Minibinder variants against a prolyl-tRNA synthetase associated domain-containing protein

The target is a prolyl-tRNA synthetase associated domain-containing protein.

Target sequence: MNIIHQQVFDILDSMEIEYGVVEHPAVYTIEEMDQLQIDSKDEIVKNLFVRDDKKNRYFVIVLQKTKTVNLKDLRQRLDCRPLSFASEEDLQRYLNLNKGAVTPLGVLNDEARRVEVVIDQDILRFDQVGVHPNDNTATVWLRPQDLEAVIKSHGNTVCYIEI

Starting binder sequence: NEEDENLTLAEAEARLRRRMRAMRAAFLPEDEDSPDRPDSVSFELRLNRSMSVTVRVRRRRGRPNARPKHERYLDRRERQALDVIRARL

Every structure here, like every gain, loss or tie, is a computed estimate rather than a measurement.

1. What does R59N+R60K do to the starting binder? The calculation disfavors it, so the start remains the working design. In a binder loop, R59 only grazes target E18, whereas R60 rests on E18, hydrogen-bonds to the target's E16 backbone and forms a salt bridge with its D146. Lysine keeps the charge but may not reproduce arginine's spread of hydrogen bonds. The variant has no reliable pose, and neither substitution can be blamed alone.

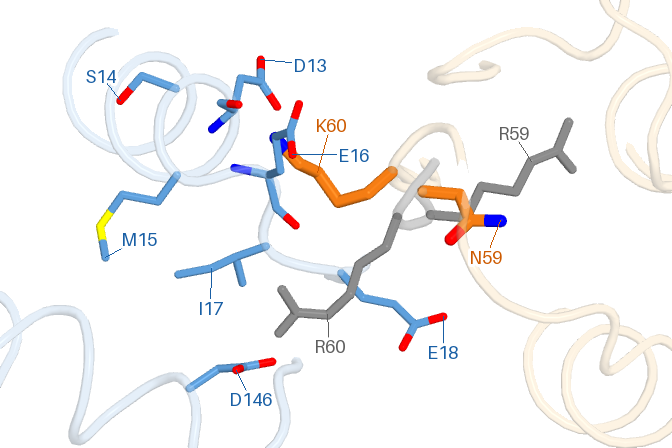
R59N+R60K is laid onto the earlier pose near target E16, E18 and D146, with old side chains gray, new ones orange and target residues blue. Each close-up shows one of several predicted models, with close polar atoms joined by dashes; some don't hold up in repeat predictions, and the text doesn't count them.

2. How does V55Y, in the binder's second strand, fare? It makes little difference and is not kept. Valine brushes target V21, while the larger tyrosine lies against target V22. The pose shifts: binder M51 reaches target P25, but binder R56 loses its bonds to target D13 and Y19, and binder R58 its backbone pairing with Y19. Gains and losses may cancel.

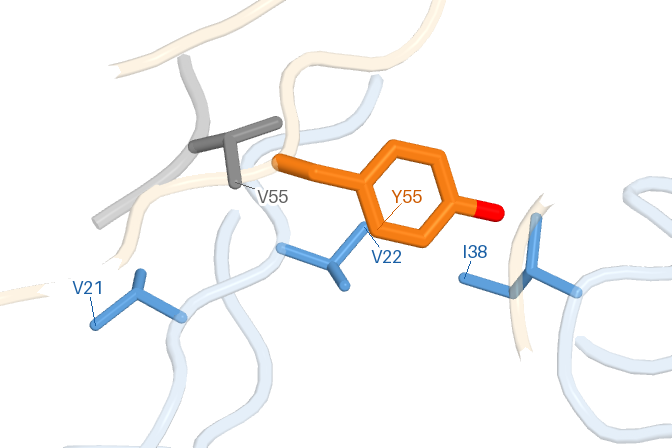
V55Y is shown beside target V21, V22 and I38.

3. What comes of T54N+R60Y? It is strongly disfavored and set aside. Binder T54 pairs backbone to backbone with target E23, and asparagine generally suits a strand less well than threonine. In the loop, tyrosine cannot replace the salt bridge from binder R60 to target D146. Either could matter, but the variant cannot be placed with confidence.

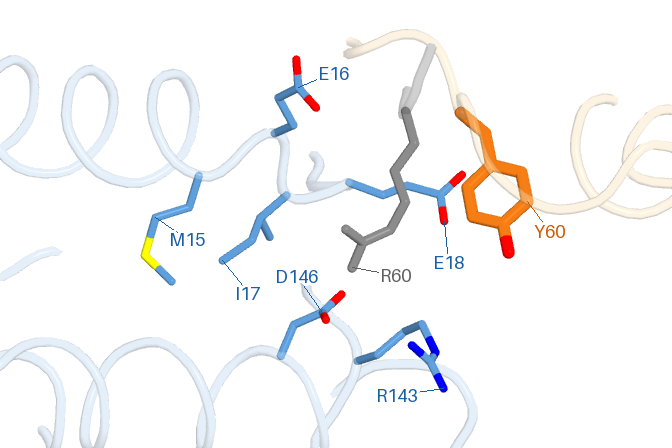
R60Y is overlaid on the earlier pose near target E16, E18, R143 and D146.

4. What about K69Y+Y73L, in the binder's second helix? The calculation favors the pair, and this variant becomes the working design. Binder position 69 trades a salt bridge with target E18 for packing against target D127, Q128 and R143. At binder position 73, tyrosine lies on target E18 and Q128, while leucine keeps Q128 and reaches Y19 and G20 on the target's strand. Broader packing plausibly outweighs the lost charge pair, though the credit cannot be divided.

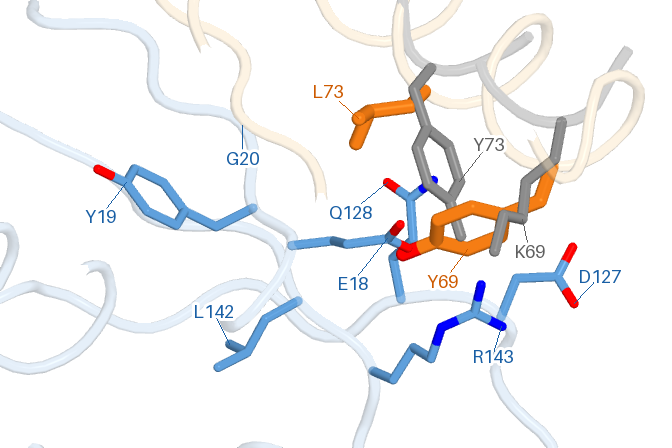
K69Y+Y73L is shown with target E18, Y19, G20, D127, Q128 and R143.

5. Where does R59N+V84W rank? It is heavily disfavored and dropped. Binder R59 has only a glancing contact with target E18, but V84, on the second helix, sits against target H24 and L36. Tryptophan may be too bulky there. No dependable pose confirms this, and R59N, also present in the disfavored first variant, may contribute.

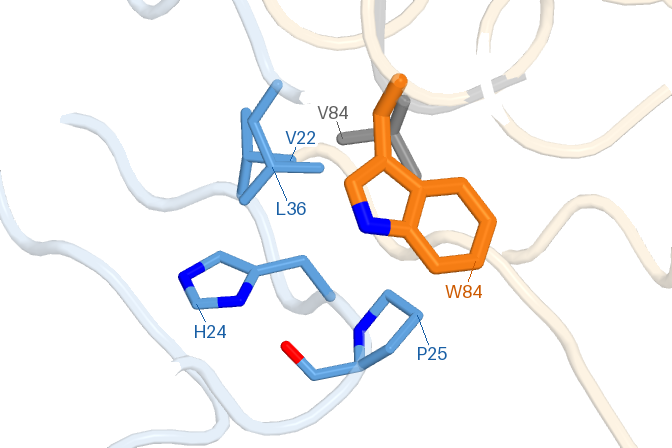
V84W is laid onto the earlier pose beside target V22, H24, P25 and L36.

6. How does the design respond to V53K+D83Y? The calculation strongly disfavors it, and the working design stands. The binder's strand residue V53 skims target V22 and E23, and its helix residue D83 skims target Q35, L36 and I38. Such light contacts do not explain so large a drop, and the placement of the new side chains is uncertain.

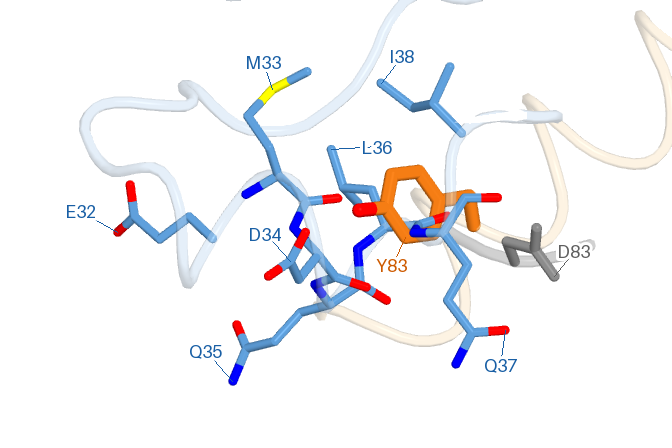
D83Y is overlaid on the earlier pose near target Q35, L36, Q37 and I38.

7. What happens with S52E+T54R in the second strand? This variant is strongly disfavored and discarded. Binder S52 hardly meets target E23, while binder T54 lies against it and pairs with its backbone. The new glutamate could repel E23, and losing the branched threonine could loosen the strand pairing. With no trustworthy pose, both ideas remain inferences.

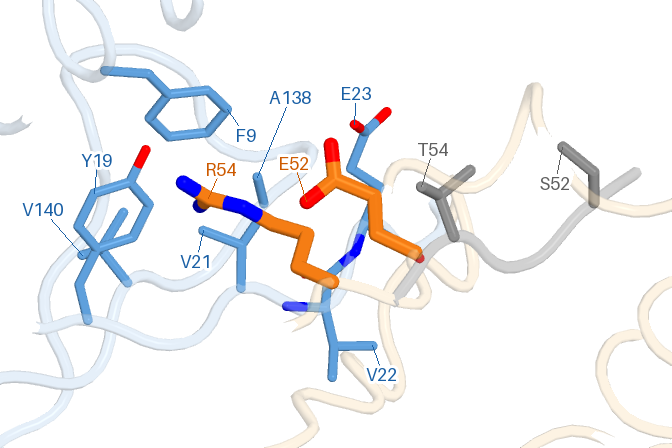
S52E+T54R is laid onto the earlier pose near target F9, V21, V22 and E23.

8. What is the effect of Y69F? It is strongly favored by the calculation and carried forward. Without the hydroxyl, the ring still lies on target D127, Q128 and R143 and now also meets E18. Binder R72 gains contact with target D127, binder L73 with E18, and binder R79 forms a salt bridge with target D39, while binder H70 lets go of E18. These scattered changes do not clearly account for the size of the gain.

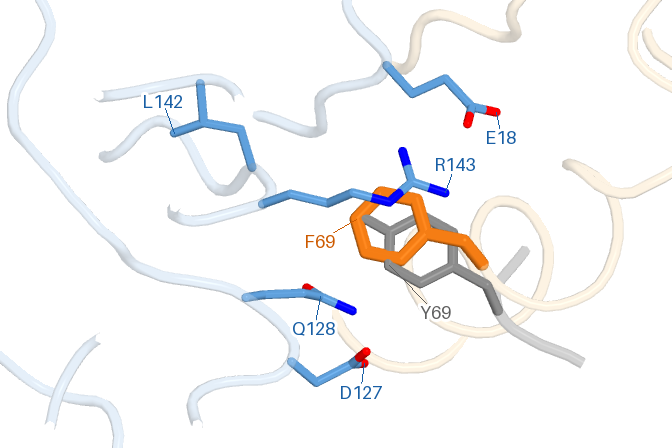
Y69F is shown among target E18, D127, Q128, L142 and R143.

9. How does R77L+R88L, along the second helix, compare? It is favored, and both leucines join the working design. Binder L77 keeps arginine's packing on target G20, V21, V22 and W141 but gives up a hydrogen bond to target Q128. Binder L88 rests on target P25, as R88 does in the previous design. Both patches are largely nonpolar, so leucine probably covers them without the cost of partly burying a charge. Neither substitution is tested alone.

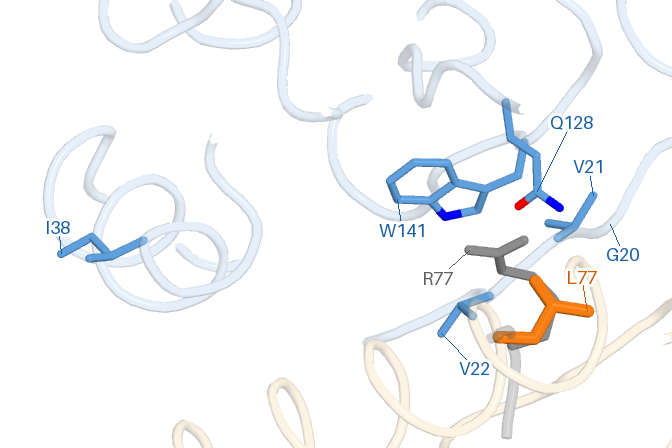
R77L is shown with target G20, V21, V22, Q128 and W141.

10. What does S52Y+R76I bring? The outcome is about even, and the pair is not adopted. Binder Y52, like serine, stays at the fringe of target E23, H24 and P25. Binder I76 gives up arginine's hydrogen bond to target S40 and salt bridge with target E43, keeps contact with the target's W141 and adds its I38 and D42. New packing seems to offset the lost polar bonds.

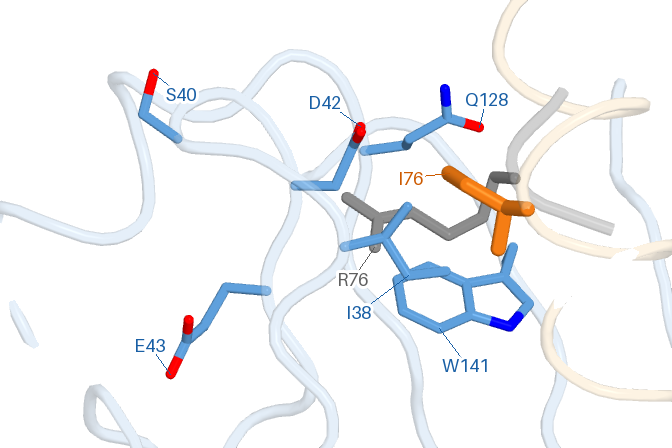
R76I is shown near target I38, S40, D42, E43 and W141.

11. What follows from F69M? The calculation is indifferent, so F69 stays. Methionine lies against target R143 as phenylalanine does and adds a backbone hydrogen bond with target Q128, while binder L73 loses touch with target Y19 and W141. A flexible nonpolar chain can apparently stand in for the ring.

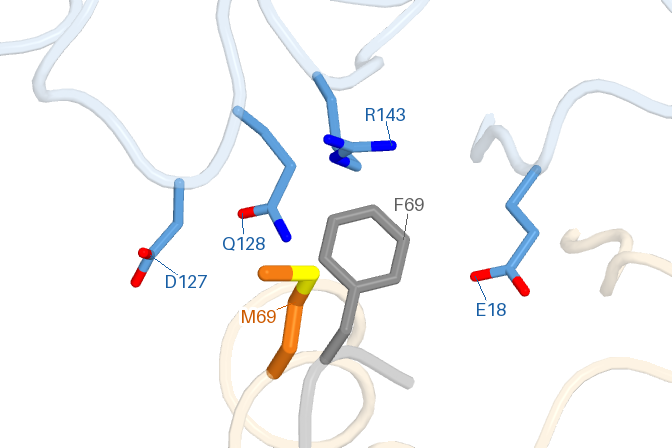
F69M is shown beside target E18, D127, Q128 and R143.

12. How does R63S+F69Y turn out? It ties with the working design, which is retained. In the binder loop, serine loses arginine's salt bridge with target E18 but also removes a positive charge close to target R143. Binder Y69 touches target D127 and Q128 as well as R143. The large advantage of phenylalanine in variant 8 does not reappear, so it may depend on the surrounding sequence or be offset here by R63S.

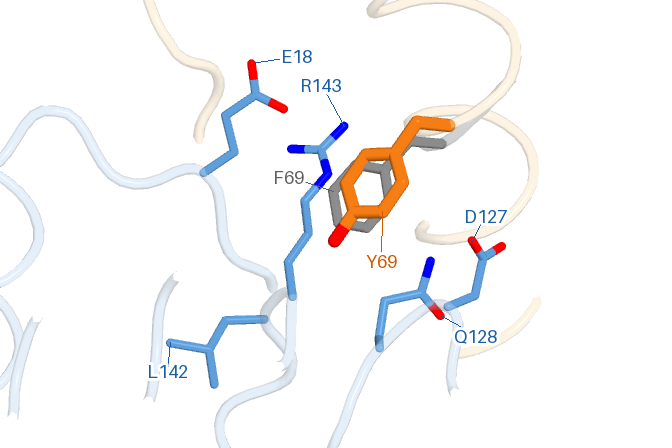
F69Y is shown with target D127, Q128, L142 and R143.

13. What does R76Q+Q80E do on the second helix? It is neither favored nor disfavored, and is left behind. Binder Q76 preserves the hydrogen bond to target S40 and contact with target W141, but not the salt bridge with target E43. Binder E80, like glutamine, hydrogen-bonds to target T139 and W141. The survival of these hydrogen bonds may explain why the altered charges are tolerated.

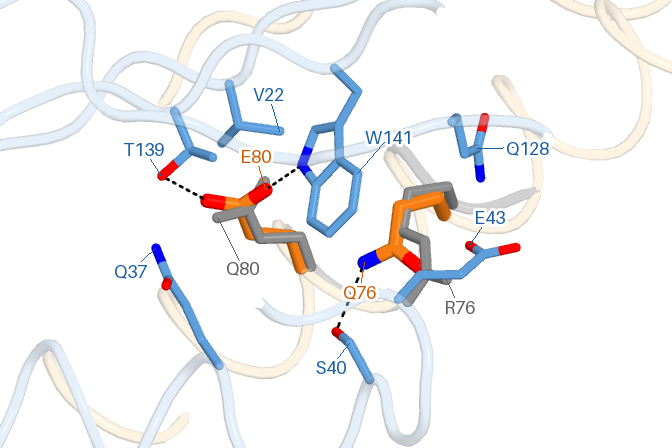
R76Q+Q80E is shown near target V22, S40, E43, T139 and W141.

14. Where does F69Y+H70D land? It comes out roughly level and is not taken up. Binder Y69 again extends from target R143 to D127 and Q128. Binder H70 hydrogen-bonds to target E18, whereas aspartate puts a like charge beside it, and binder R60 and R63 also lose bonds to E18. The contacts look poorer than the outcome, which suggests that these bonds to E18 count for little.

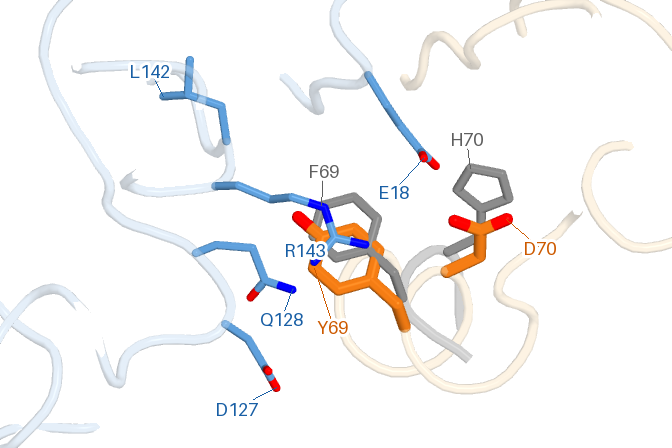
F69Y+H70D is shown with target E18, D127, Q128 and R143.

15. What about R63A+V84I? The calculation sees no real change, and the working design holds. Alanine at binder position 63 removes both an attraction to target E18 and a repulsion from target R143, which may balance. Binder I84 sits against target H24 just as valine does, so there appears to be room for a slightly larger side chain.

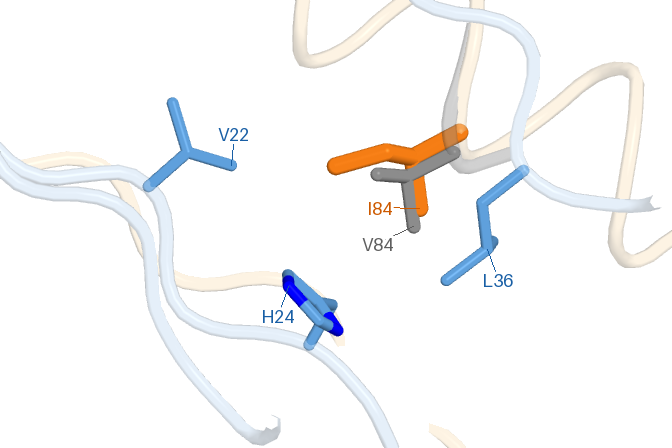
V84I is shown beside target V22, H24 and L36.

16. How does R56L+F69S fare? The result is neutral, and neither substitution is kept. Binder L56 exchanges arginine's salt bridge with target E23 and contact with target F9 for packing on target Y19 and V21. Its backbone pairing with V21 persists and may matter more than the side chain. Binder S69 leaves target R143 and hydrogen-bonds to target E18, so a ring is dispensable in this combination.

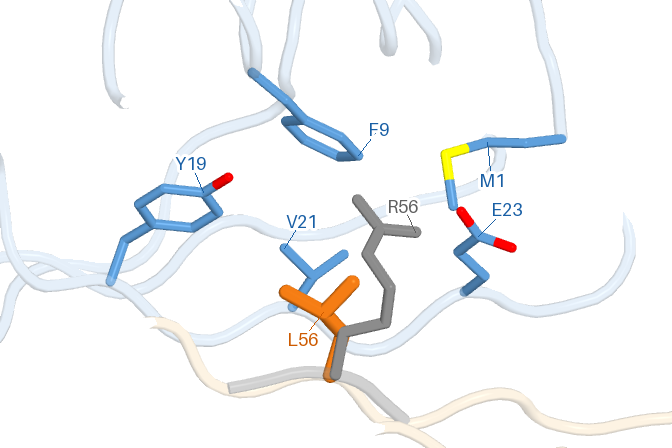
R56L is shown with target F9, Y19, V21 and E23.

17. What is the effect of L73A? The calculation has no clear preference, so leucine remains. Binder L73 covers target Y19, G20 and W141, while alanine only just reaches target Q128. The contacts do not explain why this loss is tolerated, but the result cautions against crediting leucine's packing for the gain in variant 4.

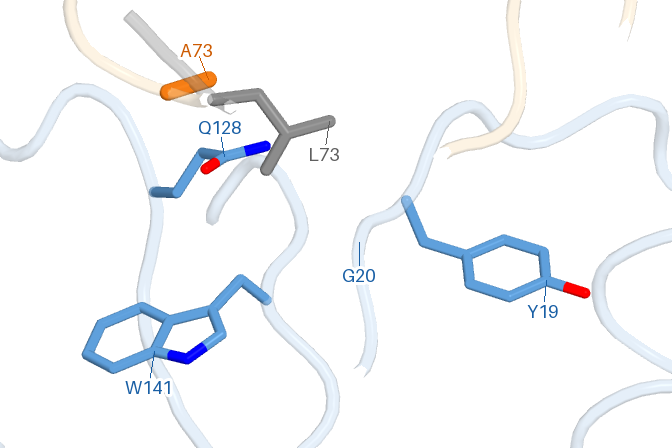
L73A is shown near target Y19, G20, Q128 and W141.

The best design overall is variant 9, which carries K69F+Y73L+R77L+R88L and is strongly favored over the start, with a confidently predicted interface.

Final binder sequence: NEEDENLTLAEAEARLRRRMRAMRAAFLPEDEDSPDRPDSVSFELRLNRSMSVTVRVRRRRGRPNARPFHERLLDRLERQALDVIRALL

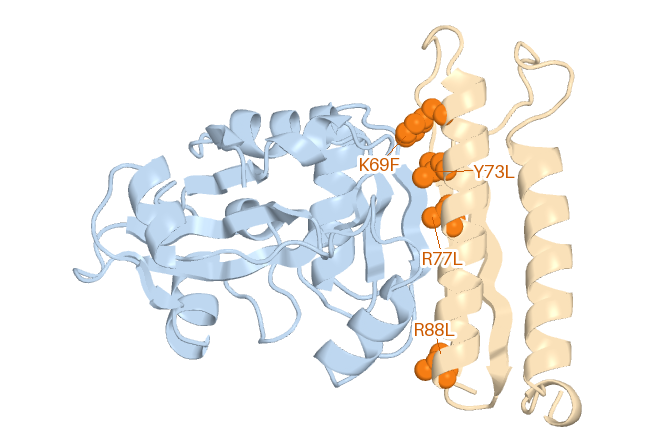
The whole final complex is shown with the target pale blue, the binder pale orange and the side chains of K69F+Y73L+R77L+R88L as orange spheres.

What does this target want from a binder? The predictions favor a strand that pairs with the target's own, with a helix packed alongside. Binder T54, R56 and R58 bond to the backbones of target E23, V21 and Y19. Threonine is the supported choice at 54, while 56 can also be leucine. Binder R58 and R60 supply positive charges for target D13 and E16.

On the binder helix, the predictions favor leucines at 77 and 88, taken together, over the target's V22 and W141 patch and its P25. They are consistent with a hydrogen-bonding side chain at 80 for target T139 and W141, and valine or isoleucine at 84 for target H24. Phenylalanine at 69, against target R143, gives the clearest gain from a single substitution, although that position later accepts other residues, as do 73 and 76.

The combinations to avoid are those that replace binder T54 or R60, along with R59N+V84W and V53K+D83Y. Each of these predicted losses comes from a pair of substitutions, so the warning is firmer for the pair than for either member.